The target is protein-L-isoaspartate(D-aspartate) O-methyltransferase from a Methanomassiliicoccales archaeon.

Target sequence: MDKPMGKLSFKMMAAMLRLFKRGPFMRQRLEFAGIREGHVVLDFGSGPGYFAALAAEIVGPHGKVYAADIQPLVTYYIERLKENRCLENLEAIVTDCDTSLPDESVDVVLLFDIIHMLEDPYRIISEMRRVLKNDGTLCMDVYHMDEGRAIRIIESVGFSKDGQLENTINFVKNIE

Starting binder: MRVRIERDGDVRDLTVDGDDDADLDAYVAQLREARNSDAERVRVVMDVSGDDDRLPPAPDADLGEGLLEYTFIPRDLDPD

In silico complex, binder last:
């Protein structure tokens, strides 16, 4: 059973991440995920949205980025990022799983800093597979859990590993 | 929430009450001071044992008993 981070914890984490983020590292990981101009990107478990905002800059005005998080404060943080960085193509989704996005509508799904926190990862990964285009990429990073286990979770839901940069791993859908 | 901010060997302990904006402002001020310091390493240890059982994303270490540690190298950060 997933519970949202408390409001205070979320605010304190957001401040810490804002002041200590590493922009070049973040951009490198988004580029490795294959994000390009015009893409539709879903950042699942976005937190305060710093990766999502950078992705929105990369995809440009003809692309779209959805920042999904179970914590309702994501709406406030995304609104602030949209205003401060002039990102009209960035949108928050408050959800524990169901994105309500159309089938096969997303070019890239990001699962950054989240897999180790999911109580029911298979349900989440199944939703990610549903919204991801057949030629799309799911990109995950792995922190503080066995990498082999994380890979097996993703692959058990119809994905195959397609590449890796440090702890960041790309997957493509199995066409069955 | 209790939080400890270490700059190399210099320790600052804070308690942040969610009903008190001044506590959050003090926490942010301490983070900014640490970020702008000449410290080799900054460590933030958050006590999430209270009402917030869910772990924040990607701690660098789980110290047990609801204590999460994050480590930053100020010289590697983006320009402000």
């Amino acid at each position: 059973m997933d519970k949202p981070m408390g409001k205070l914890s979320f605010k304190m984490m957001a401040a810490m991440l804002r002041l200590f983020k590493r922009g070049p590292f973040m951009r490198q990981r988004l580029e490795f995920a294959g994000i390009r101009e015009g893409h539709v990107v879903l950042d699942f478990g976005s937190g305060p949205g710093y990766f999502a905002a950078l992705a929105a800059e990369i995809v440009g005005p003809h692309g779209k980025v959805y920042a999904a998080d179970i914590q309702p404060l994501v709406t406030y943080y995304i609104e602030r990022l949209k205003e401060n960085r002039c990102l009209e193509n960035l949108e928050a989704i408050v959800t524990d799983c169901d994105t309500s996005l159309p089938d096969e509508s997303v070019d890239v799904v990001l699962l950054f800093d989240i897999i180790h926190m999911l109580e029911d990862p298979y349900r989440i990964i199944s939703e990610m597979r549903r919204v991801l285009k057949n030629d799309g990429t799911l990109c995950m990073d792995v922190y503080h859990m066995d990498e082999g286990r994380a890979i097996r979770i993703i692959e058990s839901v119809g994905f195959s590993k397609d590449g890796q940069l440090e702890n960041t791993i790309n997957f493509v859908k199995n066409i069955e | 929430m209790r939080v400890r901010i270490e700059r190399d060997g210099d320790v600052r302990d804070l308690t942040v009450d969610g009903d008190d904006d001044a506590d959050l402002d003090a926490y942010v001020a301490q983070l900014r001071e640490a970020r702008n310091s000449d410290a080799e390493r900054v460590r933030v240890v958050m006590d999430v044992s209270g009402d917030d059982d869910r772990l924040p994303p990607a701690p660098d270490a789980d110290l047990g008993e609801g204590l999460l540690e994050y480590t930053f190298i100020p010289r590697d950060l983006d320009p402000d």

Every structure and binding outcome here is a prediction, with no laboratory measurement behind it.

## Mutant 1: position 78

We begin with Asp78→Trp, which is predicted to diminish binding. In this binder loop, Asp78 touches the target's Arg22 and hydrogen-bonds to the backbone of Gly23. Tryptophan lies against Lys21 and Gly23 and makes a backbone hydrogen bond with Lys21, but gives up both original interactions. A small acid probably suits this basic stretch better than a bulky ring. The starting design remains the running best.

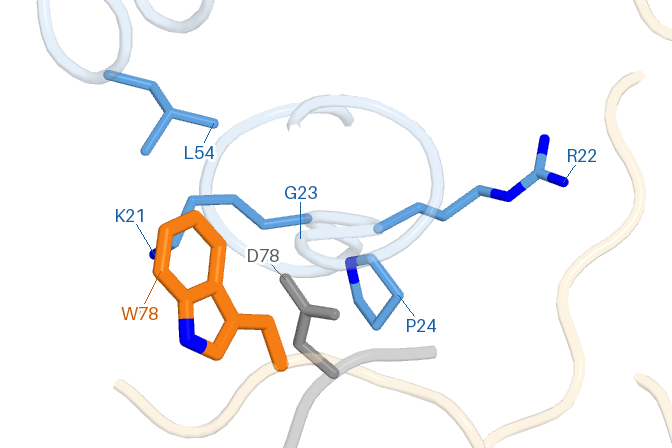
Asp78→Trp near the target's Lys21, Arg22 and Gly23, with the old side chain in gray, the new one in orange and target residues in blue. In every panel, a dashed line is a polar contact in that particular model; a bond that most other predictions lack is treated as absent in the text.

## Mutant 2: positions 27, 35 and 54

Tyr27→Ile/Arg35→Tyr/Arg54→Phe is far less likely to bind, by the model. In the running best, these residues hydrogen-bond to the target's backbone at Met12, Leu19 and Lys3, respectively. Isoleucine and phenylalanine have no side-chain donor, and tyrosine has a different reach from arginine. The mutant finds no reliable placement, so we cannot apportion the blame, and we keep none of it.

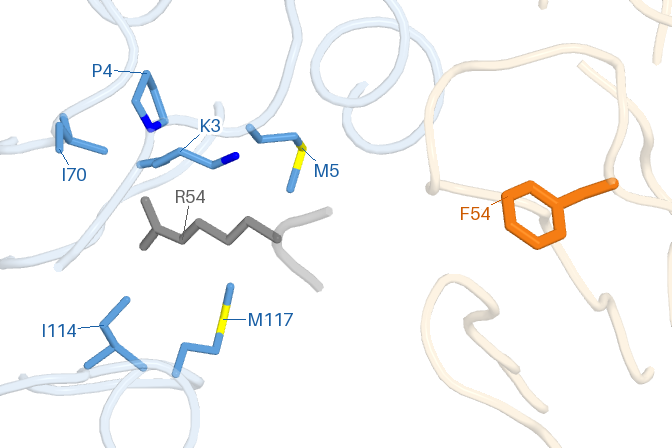
Arg54→Phe, overlaid on the earlier design's pose, near the target's Lys3, Met5 and Met117.

## Mutant 3: positions 16, 52 and 57

With Val16→Lys/Asp52→Ser/Pro57→Val, we expect a weaker binder. Val16, on the binder's second strand, rests against the target's Met12, while loop residues Asp52 and Pro57 bond to the Gly6 backbone and touch Met13, respectively. None of the replacements holds a lasting contact. The binder shifts, and its Tyr27 loses the hydrogen bond to Met12. A charge beside a greasy methionine may be part of the trouble, but the mutations come together and are dropped together.

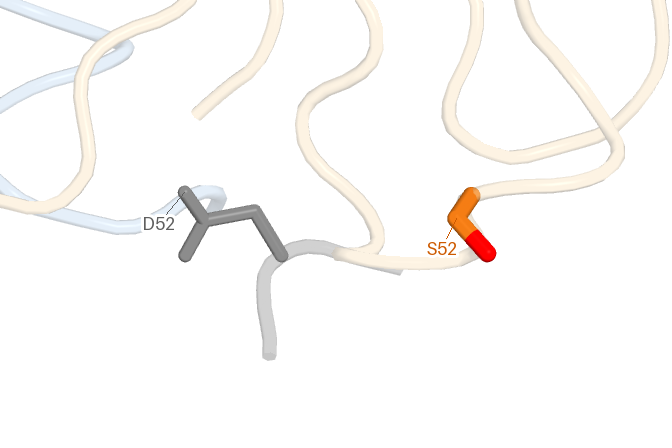
Asp52→Ser, with the old binder overlaid on the new pose and no target residue near enough to show.

## Mutant 4: position 35

Arg35→Met, on its own, is predicted to impair binding severely. From the binder's helix, arginine lies along the target's Leu19 and Phe20 and hydrogen-bonds to the Leu19 backbone. Methionine offers a long nonpolar chain but cannot donate that bond, and no dependable pose emerges. I infer that the polar tip matters, so hydrophobic contact is not enough here. Arg35 stays.

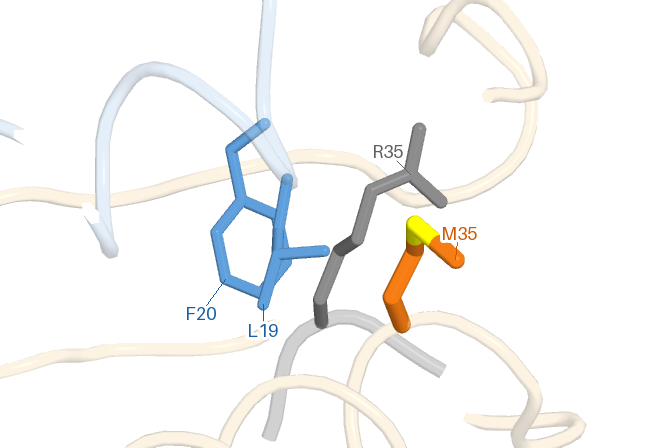
Arg35→Met beside the target's Leu19 and Phe20.

## Mutant 5: positions 16, 35 and 72

Next comes Val16→Ala/Arg35→Glu/Phe72→Leu, expected to be a much weaker binder. Alanine shortens the side chain facing the target's Met12, leucine removes the ring against Met16 and Phe20, and glutamate cannot donate to the Leu19 backbone. The model cannot place this mutant with confidence. Losing Arg35 might be enough to explain that, so we learn little about the other two positions. The running best is unchanged.

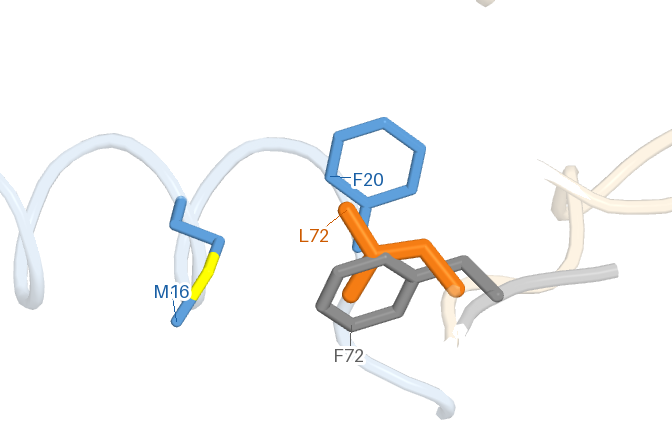
Phe72→Leu, overlaid on the earlier design's pose, beside the target's Met16 and Phe20.

## Mutant 6: position 73

Ile73→Asp is predicted to boost binding. Yet neither side chain, on the binder's fourth strand, makes a steady contact with the target. Instead the pose shifts: the binder's Met46 reaches the target's Met13, Val48 reaches Ser9, and Asp76 reaches Arg22. Meanwhile, Arg54 loses its bond to Lys3 and Pro57 leaves Met13. The benefit seems indirect, and the contacts do not reveal its cause. This becomes the running best.

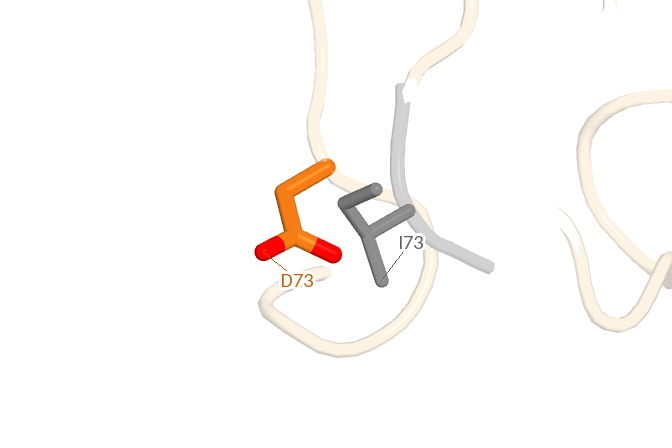
Ile73→Asp, with no target residue close enough to be drawn.

## Mutant 7: positions 1, 28 and 35

The model finds Met1→Leu/Val28→Pro/Arg35→Lys much less likely to bind. The binder's Met1 sits against the target's Ser9 and Met12, and Val28 only grazes Leu19, but the mutant has no trustworthy pose to compare. Lysine keeps the charge at position 35 without arginine's reach or bonding geometry. Proline could also disrupt the binder's helix, so this is no clean test of lysine. We set it aside.

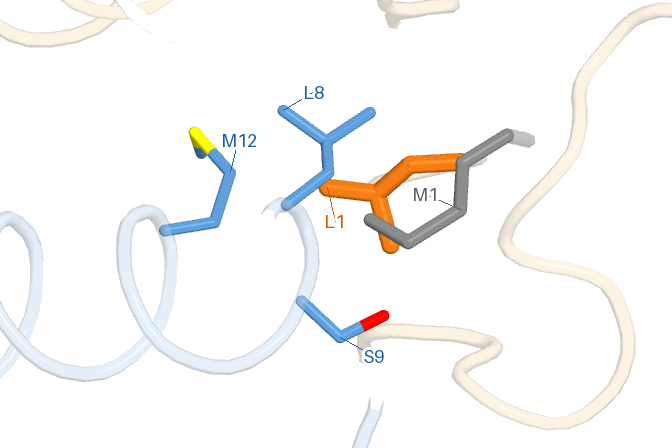
Met1→Leu near the target's Leu8, Ser9 and Met12.

## Mutant 8: positions 32, 68 and 77

Arg32→Tyr/Leu68→Val/Leu77→Thr leaves predicted binding about the same. Tyrosine touches the target's Leu19, as arginine does. The shorter valine lets go of Met5, and threonine keeps Phe20 but loses Arg22. Elsewhere, the binder's Val48 parts from Ser9. These positions appear to have some latitude, although opposing effects could cancel. The running best stands.

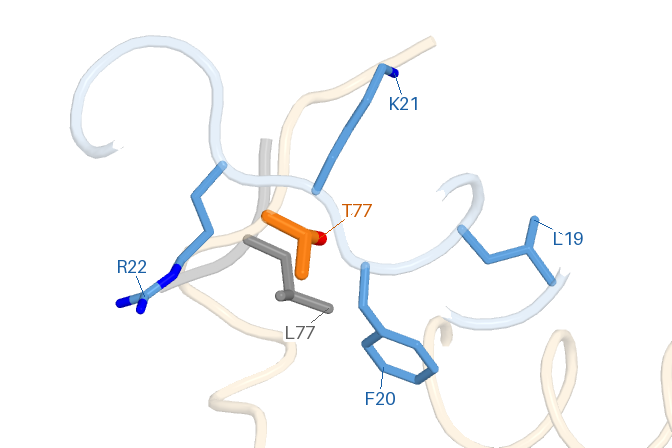
Leu77→Thr near the target's Phe20, Lys21 and Arg22.

## Mutant 9: positions 1, 27 and 28

For Met1→Ile/Tyr27→His/Val28→Lys, the prediction is sharply diminished binding. Both Met1 and Tyr27 of the binder lean on the target's Met12, and the shorter histidine may be unable to reproduce tyrosine's backbone hydrogen bond. Lysine also brings a charge near the target's Leu19. With no convincing pose, these remain possibilities, and none of the mutations is kept.

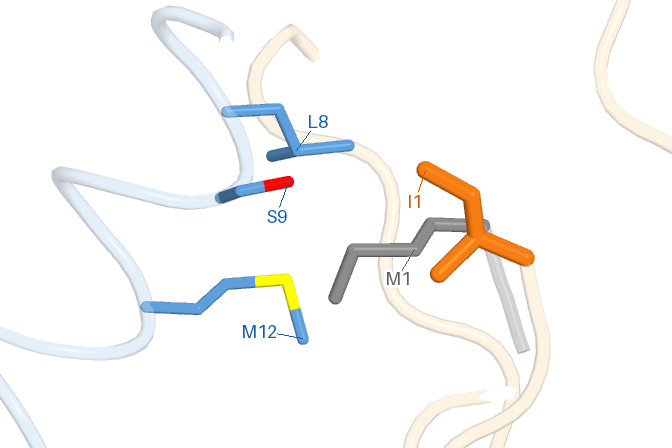
Met1→Ile, overlaid on the earlier design's pose, near the target's Leu8, Ser9 and Met12.

## Mutant 10: positions 31, 77 and 78

Leu31→Val/Leu77→Phe/Asp78→Arg is predicted to impair binding. Valine retains leucine's contacts with the target's Met16, Leu19 and Phe20, and Phe77 adds Lys21 to its neighbors. Arg78, however, disengages, giving up aspartate's hydrogen bonds to Lys21 and Gly23. Repulsion from the target's Lys21 and Arg22 is a plausible cause, though it is not tested alone. We stay with the running best.

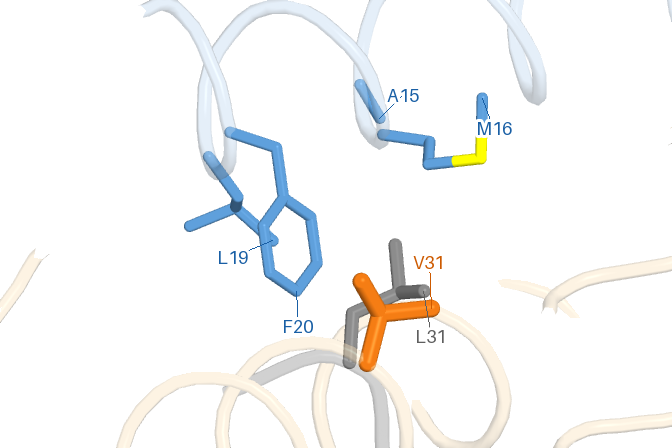
Leu31→Val among the target's Ala15, Met16, Leu19 and Phe20.

## Mutant 11: position 24

Leu24→Phe is expected to make a far weaker binder. The leucine, in the binder's helix, just brushes the target's Met12, and with phenylalanine the model settles on no credible pose. The ring may be hard to accommodate in this particular design, but the contacts cannot tell us. The running best keeps its leucine.

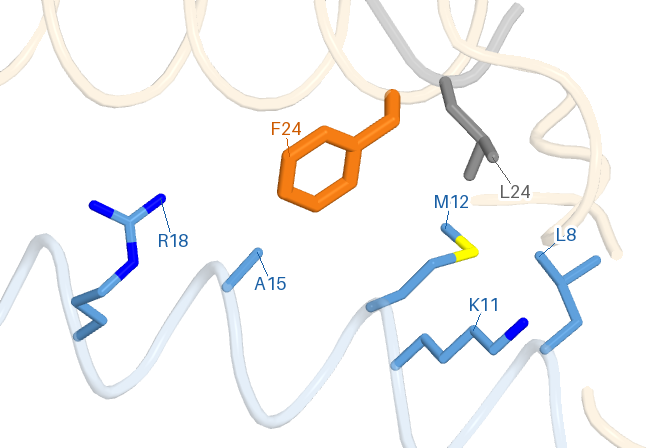
Leu24→Phe, overlaid on the earlier design's pose, near the target's Leu8, Lys11, Met12 and Ala15.

## Mutant 12: positions 24, 69 and 74

Now take Leu24→Phe/Glu69→Asp/Pro74→Met, which is predicted to improve binding. This time Phe24 nestles against the target's Lys11 and Met12. Asp69 sits against His144, which glutamate only skims, and Met74 reaches Phe20, where proline has no lasting contact. The binder's Phe72 also gains Arg22, while Arg35 loses its side-on contact with Leu19.

Notice that the same phenylalanine fares badly alone. Its effect evidently depends on one or both companions, perhaps because they help seat the binder. All three enter the running best.

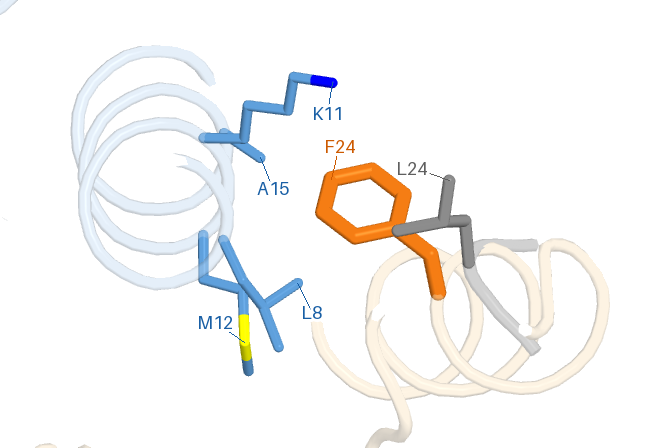
Leu24→Phe beside the target's Leu8, Lys11, Met12 and Ala15.

## Mutant 13: positions 6, 59 and 76

Glu6→Asp/Pro59→Asn/Asp76→Gly is more likely to bind, by the model. Positions 6 and 59 have no steady target contact before or after, and position 76 stays at the fringe. The gains lie nearby: the binder's Asp73 now forms a salt bridge with the target's Arg22, and Arg75 makes a backbone hydrogen bond to it. In exchange, Arg35 loses contact with Phe20, Tyr70 with Leu17, and Phe72 with Arg22. Glycine may let the loop rearrange, but the credit belongs to the set, which we carry forward.

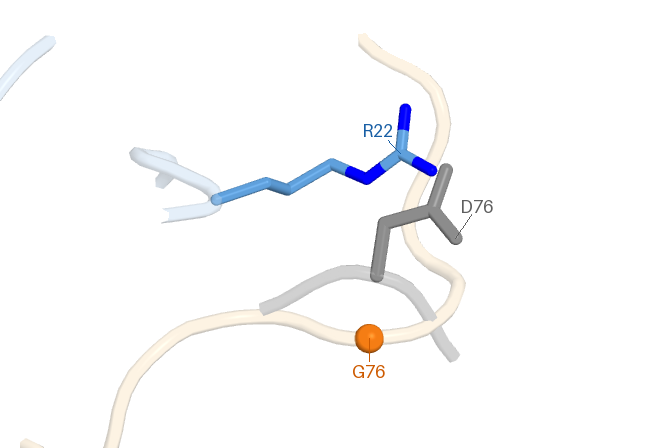
Asp76→Gly near the target's Arg22.

## Mutant 14: position 53

Asp53→Lys makes no appreciable difference to predicted binding. This binder loop aspartate only glances off the target's Gly6 and Lys7, and lysine makes no persistent contact. The position is probably too peripheral for a charge reversal to matter. We keep the aspartate.

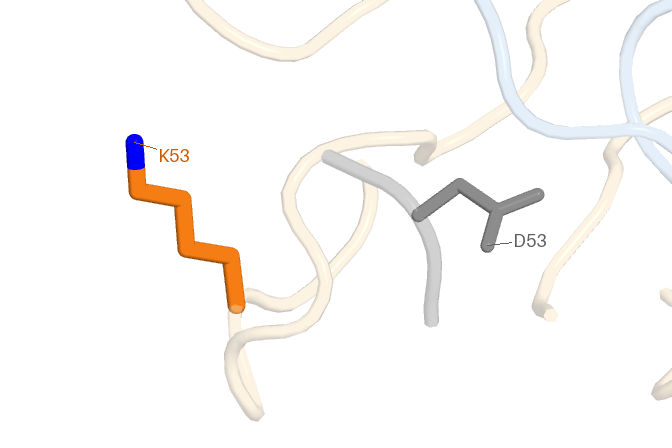
Asp53→Lys, with the old binder overlaid on the new pose and no target residue within drawing range.

## Mutant 15: position 31

With Leu31→Phe, the binder is expected to be weaker. Leucine fits among the target's Ala15, Met16, Leu19 and Phe20. Phenylalanine keeps only Met16 of these and picks up Met12. Although the binder's Phe24, Val28 and Arg35 gain contacts, Met1 loses Leu8, Val3 loses Met12, and Tyr27 loses its hydrogen bond. The ring seems to fit poorly and unsettle its neighbors, so leucine stays.

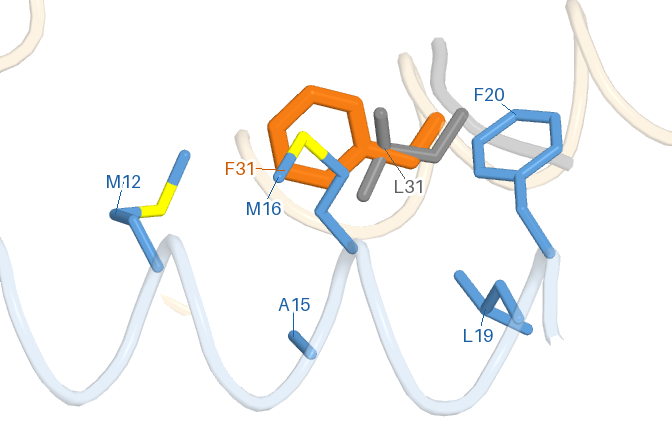
Leu31→Phe among the target's Met12, Ala15, Met16, Leu19 and Phe20.

## What this target wants

The overall best is mutant 13, carrying Glu6→Asp/Leu24→Phe/Pro59→Asn/Glu69→Asp/Ile73→Asp/Pro74→Met/Asp76→Gly. It has a confidently modelled interface and is expected to be a much stronger binder than the starting design.

Final binder: MRVRIDRDGDVRDLTVDGDDDADFDAYVAQLREARNSDAERVRVVMDVSGDDDRLPPANDADLGEGLLDYTFDMRGLDPD

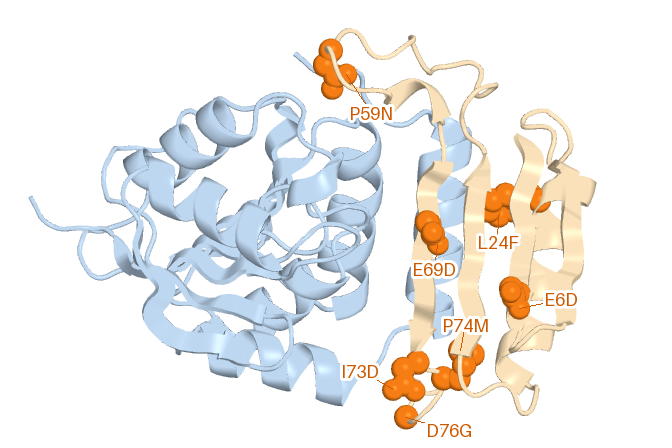
The final complex, with the target in pale blue, the binder in pale orange and side chains that differ from the start as orange spheres.

The predictions favor a hydrophobic cover for the target helix bearing Met12, Met16, Leu19 and Phe20. The binder's Met1, Val3, Val16, Phe24 and Tyr27 surround Met12. Val44, Met46, Tyr70 and Phe72 meet Met16, while Val42, Met74 and Leu77 adjoin Phe20. Leu31 spans Met16, Leu19 and Phe20, and is preferred to phenylalanine.

They also favor hydrogen bonds to that helix's backbone. Arg35 has the clearest support, since every mutant lacking it fares much worse. Tyr27 looks valuable too, though it is never changed alone.

Around the edges, the favored design is polar. Its Asp73 and Asp78 form salt bridges with the target's Arg22 and Lys21, Asp69 meets His144, and Asp51 bonds to Ser9.

So, going by the model, avoid replacing Arg35, putting a bulky ring at position 31, or trading Asp78 for tryptophan or a positive charge. And judge each mutation in its setting: Phe24 is favored only alongside other changes, and Asp73 helps before it makes any steady contact.